# Side-chain swaps in a minibinder against a Xanthobacter DUF982 protein

The target, a DUF982 domain-containing protein from Xanthobacter: MARHWQTPLSRQIWLPDGSTLSTLADCGRVLLRRFAAGQGGAELDAAFQALIGAAEACRPEDVAFAERKVRLFFRTRALL

The starting design, a 75-residue minibinder: MSSRADKVIKEILKEYGDNYKEYLYDKAREIEESGGSEKDQLEFLLKIVQFKSDILGPSERANKIIELIEEYIKQ

Structure prediction before any mutation:
């Protein structure tokens, strides 16, 4: 069960604090660090599952899907 | 919720802290309420431990949790 966390995003995600997310791993780290699991919800769960799926499949469409879910989660939390 | 999923969640919380307690139990309950099996709950938990291990780095305890889940799934 190989997971390719260093897979680059199709576009970098720029956060308001000036940091950038460039890979699937970067997205995973931010999700894990910034949000307690108890503050999740459908958007957080969808972002987790999309990232895991993209890391497993490594297809461009899976990466793009994960990017959209991560961006949506950040927008709903006013982080973008 | 199955007793095996509960045991696995407790082990995950020992390794990674209580921050994800509500999320893990809520997802396990959601899977059960959707008609999911014990195996479905264990596969979800395996994905979560694999995810945290991949991102935060492997550990001896995380590896033991993965082995426990995989053993339960085989049965």
């Amino acid at each position: 069960m190989a997971r390719h966390w260093q897979t680059p995003l199709s576009r970098q995600i720029w956060l308001p604090d000036g940091s950038t997310l460039s890979t699937l791993a970067d997205c995973g780290r931010v999700l894990l660090r910034r949000f307690a699991a108890g503050q999740g919800g459908a958007e957080l769960d969808a972002a987790f599952q999309a990232l895991i799926g993209a890391a497993e499949a490594c297809r461009p469409e899976d990466v793009a899907f994960a990017e959209r879910k991560v961006r949506l989660f950040f927008r709903t939390r006013a982080l973008l | 919720m199955s007793s095996r999923a509960d045991k696995v969640i407790k082990e995950i919380l020992k390794e990674y802290g209580d921050n994800y307690k509500e999320y893990l139990y809520d997802k396990a309950r959601e899977i059960e309420e959707s008609g999911g099996s014990e195996k479905d709950q264990l596969e979800f938990l395996l994905k979560i431990v694999q995810f945290k291990s991949d991102i935060l780095g492997p550990s001896e305890r995380a590896n033991k949790i993965i082995e426990l889940i995989e053993e339960y799934i085989k049965q």

All structures and binding effects described here were predicted by computation, and none was measured in an experiment.

The site on the target had a hydrophobic centre formed by Trp5, Ala25, Gly28, Leu32, Phe48 and Ile52. Its borders included Arg3, Asp45 and a loop around Ala37. Helix 3 of the starting binder laid Phe51 and Ile55 on the centre, while its Gln50 and Asp54 met target Arg3. From helix 2, Tyr23 and Lys27 reached target Asp45.

Each variant was made from, and compared with, the best design so far, called the reference. Swaps always refer to binder residues.

## The hydrophobic centre and its borders

Y20F+Q50T+K52L+I55L was predicted to diminish binding relative to the starting design. Binder Tyr20 had hydrogen-bonded to the backbone of target Leu32, Gln50 had bonded to target Arg3, and Lys52 and Ile55 had both rested against target Leu32. The variant could not be placed reliably on the target, and no single swap could be blamed.

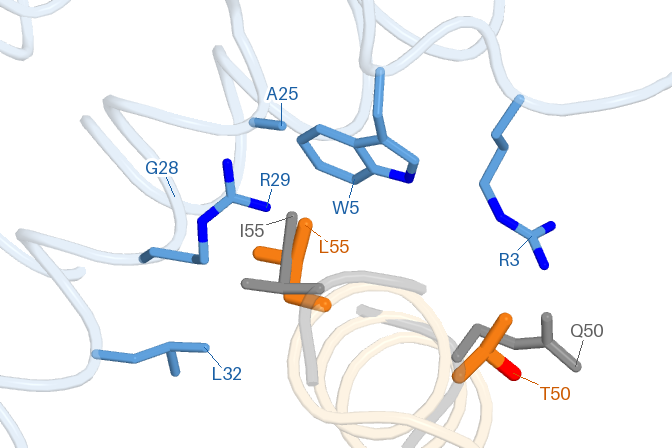
The I55L and Q50T swaps near target Arg3, Trp5 and Leu32, with old side chains in gray, new ones in orange and target residues in blue. Only one of the repeated predictions is pictured each time, with dashes for its possible hydrogen bonds; the text follows the consensus of the predictions, so the two can differ.

I48M was predicted to boost binding. Ile48, on binder helix 3, had made no lasting contact with the target, whereas Met48 lay against target Phe48, and binder Tyr23 gained a contact with the same ring. The longer, unbranched methionine probably reached a surface that isoleucine could not. This variant became the reference.

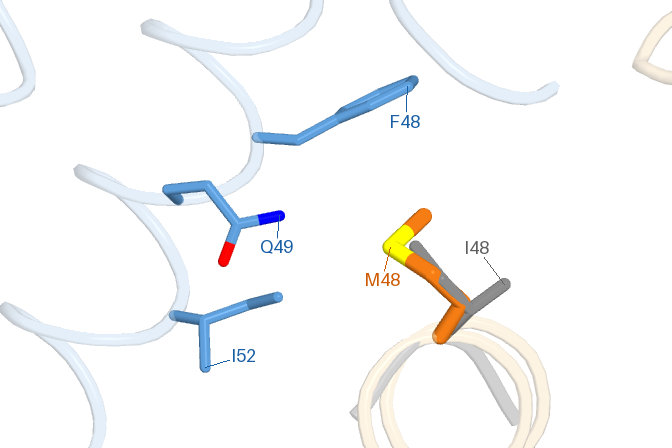
The I48M swap beside target Phe48, Gln49 and Ile52.

For Y23F+K47L+K52R+D54E, the prediction was greatly diminished binding. The swaps removed the Tyr23 hydroxyl that bonded to target Asp45, replaced the lysines lying on target Ile52 and Leu32, and lengthened the acid that held target Arg3 and Trp5. No dependable complex emerged to show which change mattered.

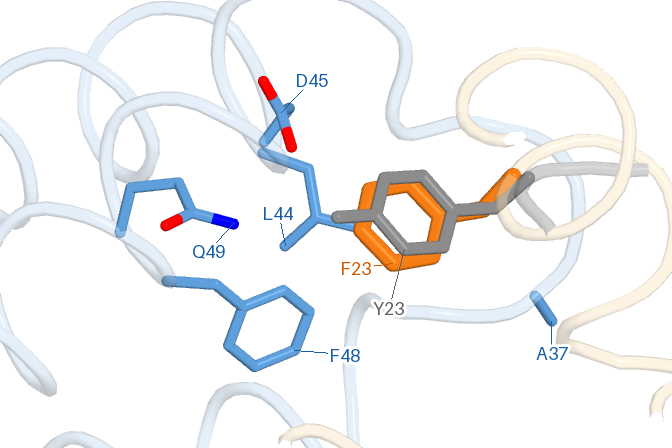
The Y23F swap with target Ala37, Asp45 and Phe48.

Y23I alone was predicted to diminish binding sharply. The tyrosine on binder helix 2 had touched target Ala37, Asp45 and Phe48 while hydrogen-bonding to that aspartate. The variant's placement was uncertain, but a short, branched isoleucine would plausibly lack both the reach of the ring and a way to satisfy the carboxylate.

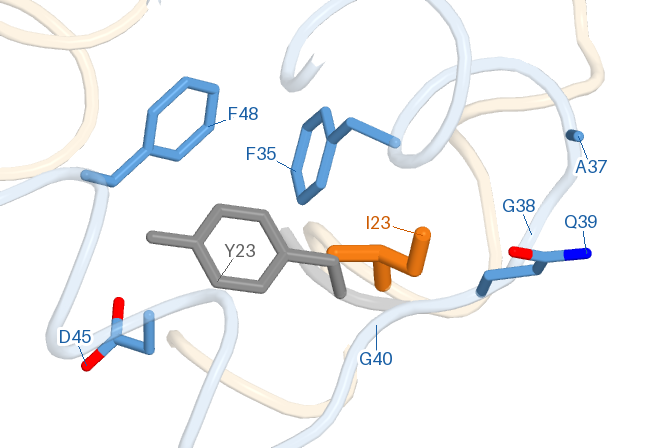
The Y23I swap among target Phe35, Ala37, Asp45 and Phe48.

I55Y was also expected to diminish binding greatly. Binder Ile55 had nestled among target Trp5, Ala25, Arg29 and Leu32, and with tyrosine no convincing bound arrangement was found. A long, rigid ring with a polar tip may have been too much for this shallow surface.

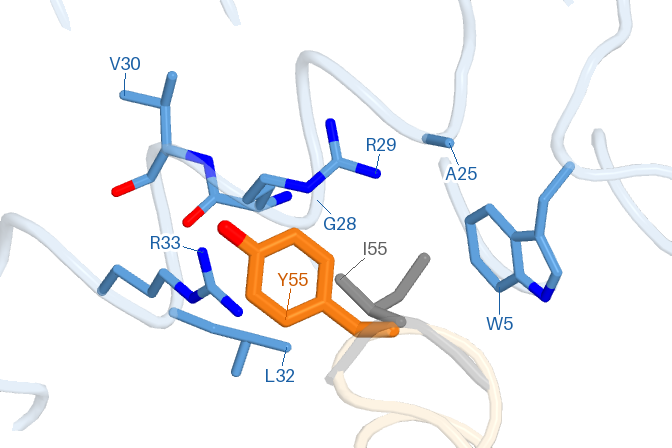
The I55Y variant laid onto the earlier design's pose, near target Trp5, Ala25, Arg29 and Leu32.

With Q50D, predicted binding diminished steeply. Binder Gln50 had lain against target Arg3, and the shorter aspartate only grazed it. An acid beside an arginine might look attractive, but no salt bridge formed, and a new hydrogen bond from binder Lys47 to target Gln49 did not compensate. Reach may have mattered more here than opposite charge.

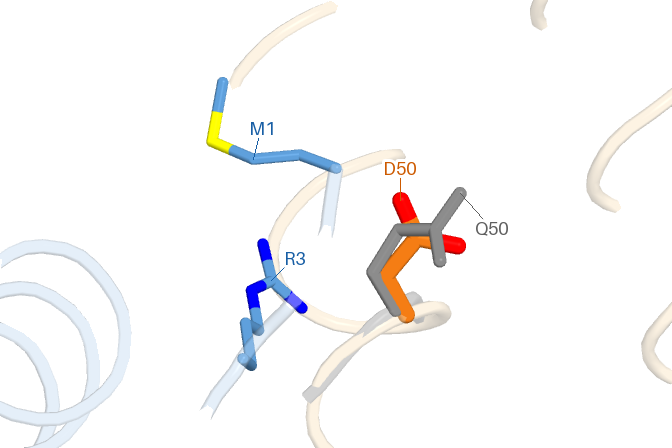
The Q50D swap next to target Met1 and Arg3.

N19F+Y23F+F51V+K52I was predicted to diminish binding. Binder Phe19 touched target Ala36 but lacked the backbone hydrogen bond that Asn19 had made with target Ala37, and Phe23 stayed on target Asp45 without bonding to it. Val51 gave up the phenylalanine's contacts with target Gly28 and Leu32 while picking up target Arg3, and binder Ile52 still met target Leu32. Neighbouring contacts shifted too, with binder Ile55 spreading onto target Gly28 and Phe48. Lost hydrogen bonds and a smaller central side chain were both plausible causes.

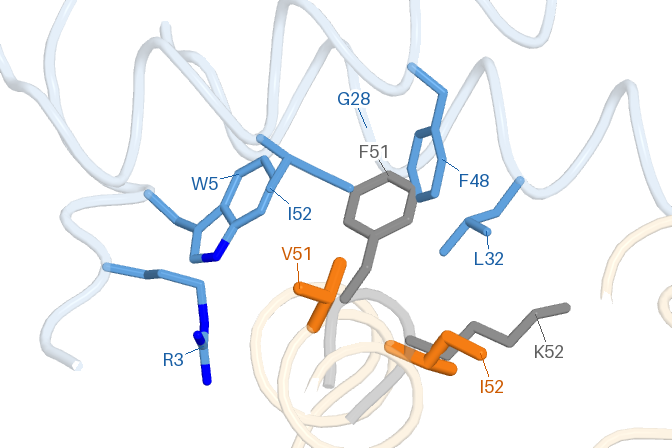
The F51V and K52I swaps facing target Trp5, Gly28, Leu32, Phe48 and Ile52.

## Around target Asp45, Arg33 and Leu32

K27G was predicted to diminish binding severely. Binder Lys27 had formed a salt bridge with target Asp45, and without it the binder had no well-defined position on the target. Glycine removed the charge and might also have loosened helix 2, since it leaves the backbone unusually flexible.

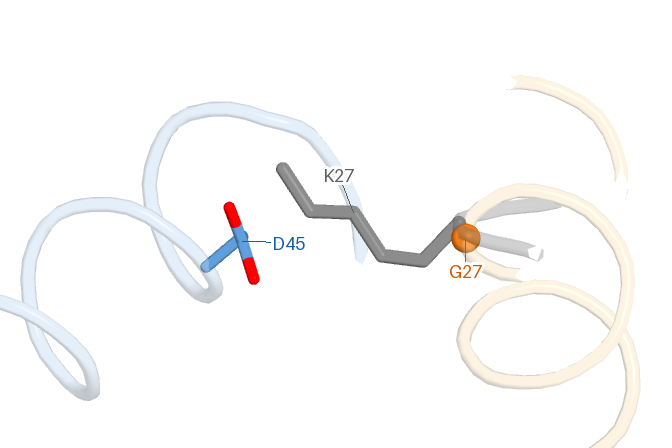
The K27G swap opposite target Asp45.

L56W greatly diminished predicted binding as well. Binder Leu56 had leaned on target Arg33 at the edge of the site. The bulky indole may not have fitted there, although the modelled complex was too uncertain to show a clash.

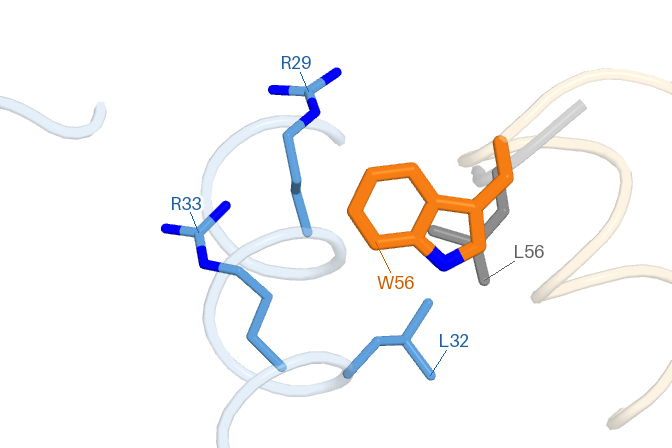
The L56W swap near target Arg29, Leu32 and Arg33.

Y20F, taken on its own, was predicted to boost binding. In the reference, binder Tyr20 had hydrogen-bonded to the backbone of target Leu31 and Phe35 and touched target Leu32, Ala37 and Phe48. Phe20 gave up those bonds and settled among target Leu32, Leu44 and Phe48. Burying a hydroxyl means stripping water from it, so the bonds may have been worth less than a fully nonpolar fit. The swap was carried forward with I48M, although it had earlier belonged to a losing combination.

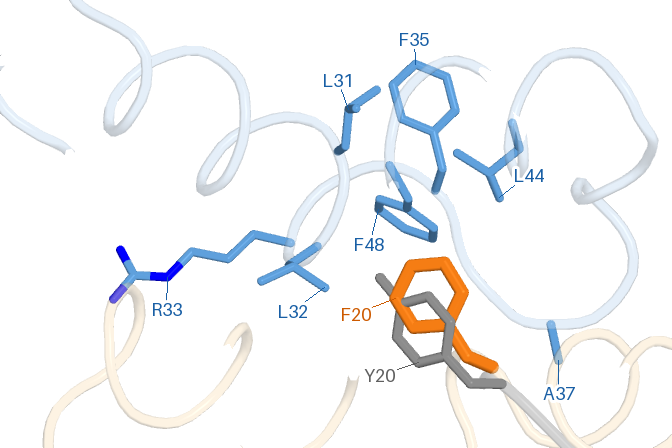
The Y20F swap among target Leu31, Leu32, Phe35, Leu44 and Phe48.

Against this new reference, I55F was predicted to diminish binding greatly. The packing of binder Ile55 on target Trp5, Ala25, Arg29 and Leu32 gave way to an unresolved placement. Because phenylalanine fared like tyrosine, the ring's size or shape seemed a likelier problem than the hydroxyl.

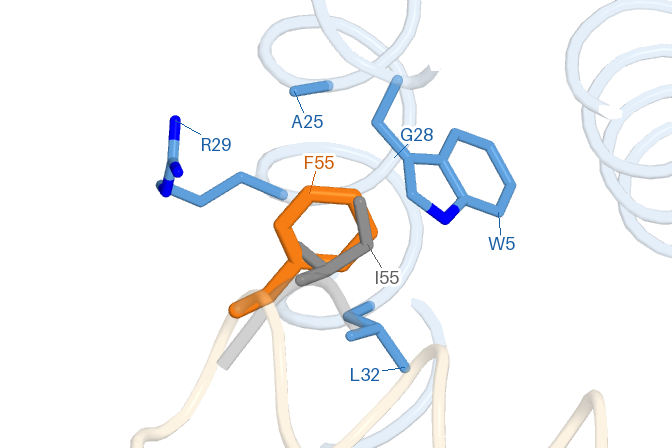
The I55F swap against target Trp5, Ala25, Arg29 and Leu32.

D18A+K27R+K47E+Q50H was computed to diminish binding by a wide margin. Binder Asp18 had only brushed target Ala37, but Lys27 had paired with target Asp45, Lys47 had lain on target Ile52, and Gln50 on target Arg3. The swaps reshaped one positive group and reversed the charge of another, but their effects could not be separated, and no trustworthy complex was obtained.

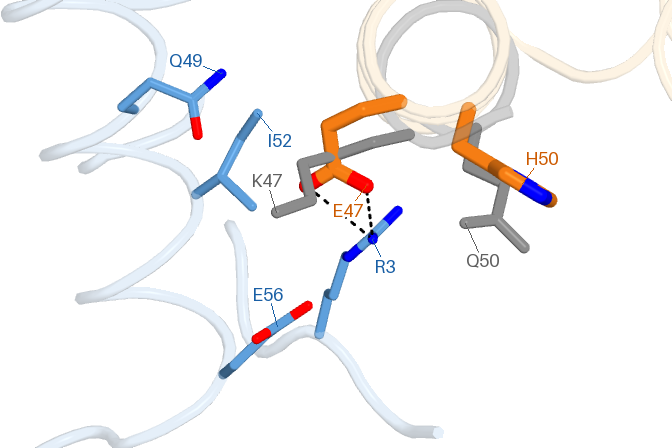
The K47E and Q50H swaps with target Arg3, Gln49, Ile52 and Glu56.

## Target Arg3, Trp5 and the adjoining surface

D54E was predicted to leave binding about the same. Like binder Asp54, the glutamate formed a salt bridge with target Arg3 and a hydrogen bond with target Trp5. It lost the close packing against both, while binder Lys47 gained a hydrogen bond to target Gln49. Either acid apparently served, and the reference kept Asp54.

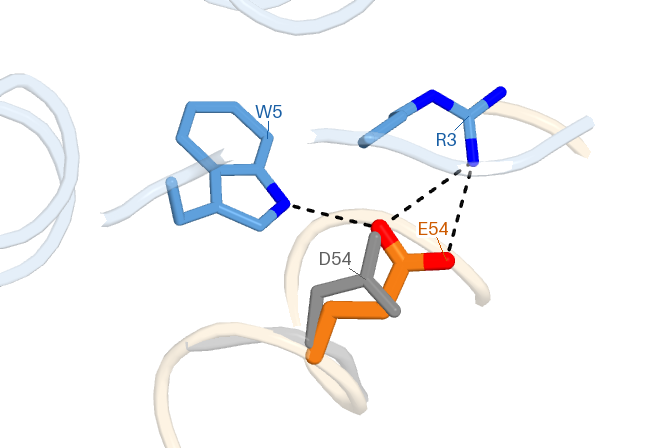
The D54E swap beside target Arg3 and Trp5.

D54N was predicted to diminish binding drastically. Binder Asn54 still touched target Trp5, but the hydrogen bond to it and the salt bridge to target Arg3 were gone. Asparagine is nearly the size of aspartate, so this result and the glutamate one together pointed to the negative charge as the important feature.

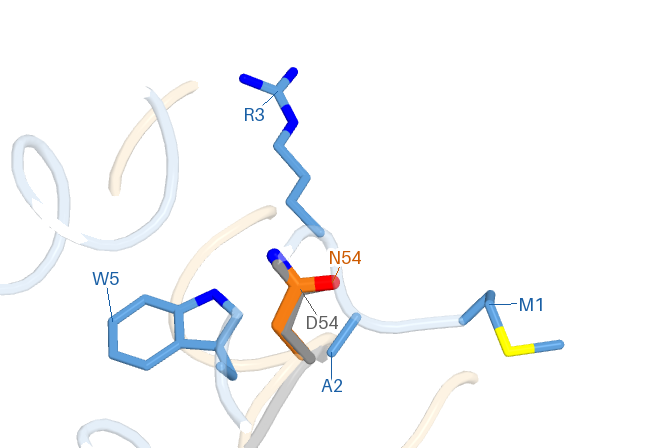
The D54N swap with target Met1, Ala2, Arg3 and Trp5.

For F51I, the models indicated greatly diminished binding. Binder Phe51 had spanned target Trp5, Gly28, Leu32, Phe48 and Ile52, and the isoleucine variant could not be positioned with confidence. A smaller, branched side chain probably could not cover the whole centre, in keeping with the contacts that valine had lost earlier.

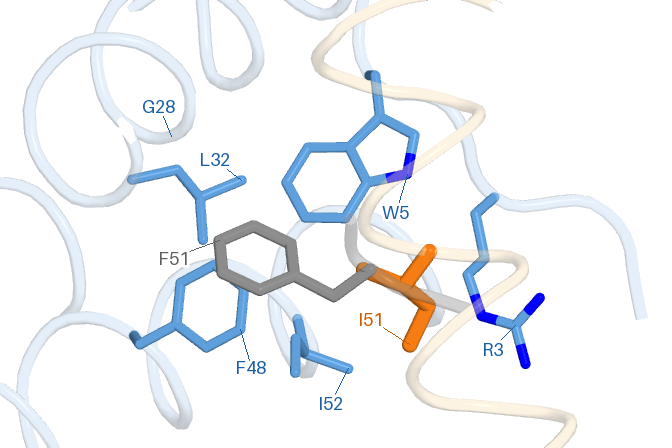
The F51I swap amid target Trp5, Gly28, Leu32, Phe48 and Ile52.

K47L was expected to diminish binding strongly. Leucine kept the lysine's contact with target Ile52, and the only visible loss was the packing of binder Asp54 against target Arg3. The contacts did not explain so large an effect.

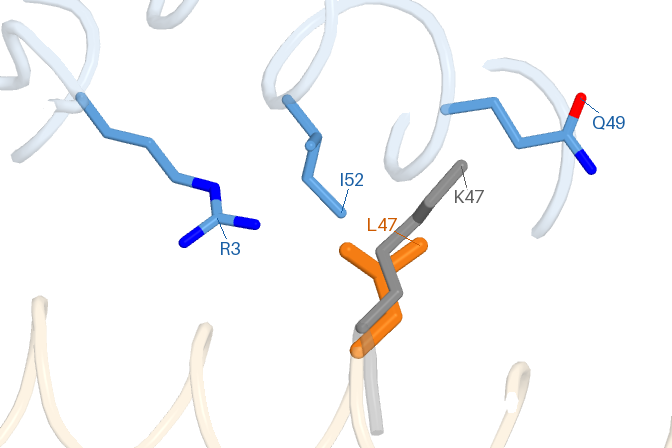
The K47L swap near target Arg3, Gln49 and Ile52.

F20Y+F44W+K52V+E67K was predicted to diminish binding. The restored binder Tyr20 touched target Phe35 instead of target Leu32, Leu44 and Phe48. The other positions changed little: Trp44 skimmed target Gln49, Val52 stayed on target Leu32, and Lys67 on helix 4 made no stable contact. Elsewhere, binder Tyr23 gained target Phe35, but Asn19 lost its backbone bond to target Ala37 and Leu56 left target Arg33. The result fitted a preference for Phe20 without isolating it.

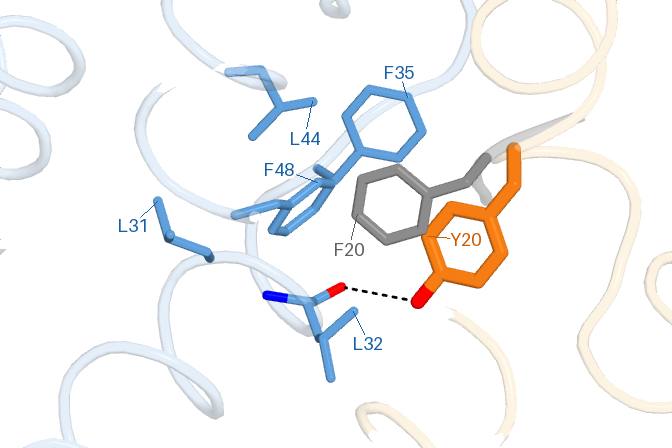
The F20Y swap among target Leu32, Phe35, Leu44 and Phe48.

Q50K+K52M+I55L+E67D was predicted to boost binding. Binder Leu55 kept the contacts with target Trp5, Ala25 and Leu32, added target Gly28, and met target Arg29 through a backbone hydrogen bond in place of packing. Lys50 lay against target Arg3 despite their like charges, Met52 only brushed target Leu32, and Asp67 made no steady contact. Binder Asn19 gained packing on target Ala37, Lys47 bonded to target Gln49, and Phe20 traded target Phe48 for Ala36. A better fit of leucine was one possible cause, but I55L had also appeared in a losing combination and was never tested alone. All four swaps entered the reference.

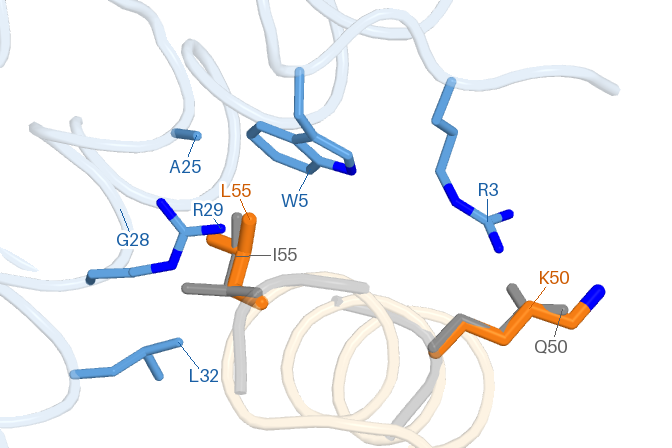
The I55L and Q50K swaps with target Arg3, Trp5, Gly28, Arg29 and Leu32.

With N19H+K27N+F44N+D54W, binding was predicted to diminish greatly. Binder Asn19 had held target Ala37, and Phe44 had made only glancing contacts. The other two swaps removed the charges that paired with target Asp45 and Arg3. No reliable complex was found, and losing both salt bridges was a likely reason, given the results for K27G and D54N.

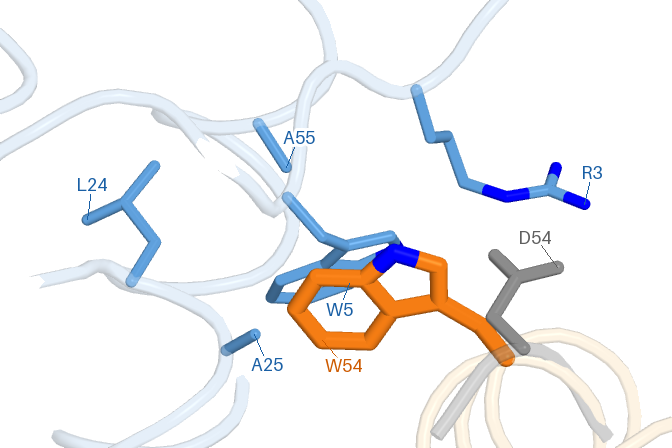
The D54W swap, with the variant laid onto the earlier design's pose, near target Arg3, Trp5 and Ala25.

## The whole interface

The best design carried Y20F+I48M+Q50K+K52M+I55L+E67D, which together were predicted to boost binding greatly over the start, and its interface was modelled with confidence.

Its sequence: MSSRADKVIKEILKEYGDNFKEYLYDKAREIEESGGSEKDQLEFLLKMVKFMSDLLGPSERANKIIDLIEEYIKQ

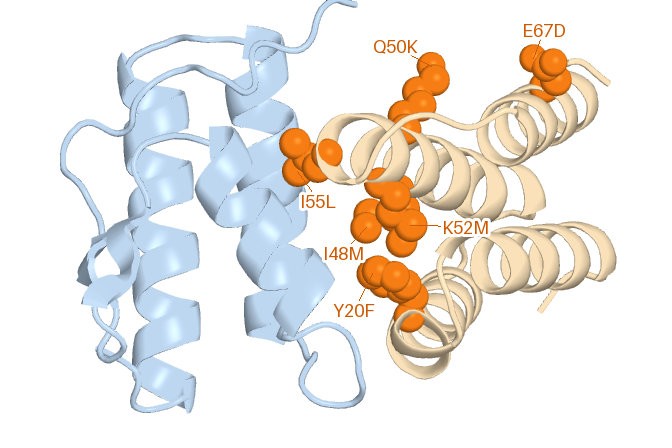
The whole final complex, with the target in pale blue, the binder in pale orange and the side chains that differ from the start as orange spheres.

The predictions favored a binder that covered the target's hydrophobic centre with closely fitted nonpolar side chains. On the binder, that meant a broad phenylalanine ring at 51, a flexible methionine at 48, phenylalanine over tyrosine at 20, and an aliphatic leucine or isoleucine at 55. Around these, they favored Tyr23 and Lys27 facing target Asp45, an acid at 54 for target Arg3 and Trp5, and lysine at 47. Position 50 accepted a long polar side chain, either glutamine or, alongside other swaps, lysine.

They disfavored aromatic rings at binder position 55, tryptophan at 56, isoleucine in place of the rings at 23 and 51, aspartate at 50, and swaps that removed the charge at 27, 47 or 54.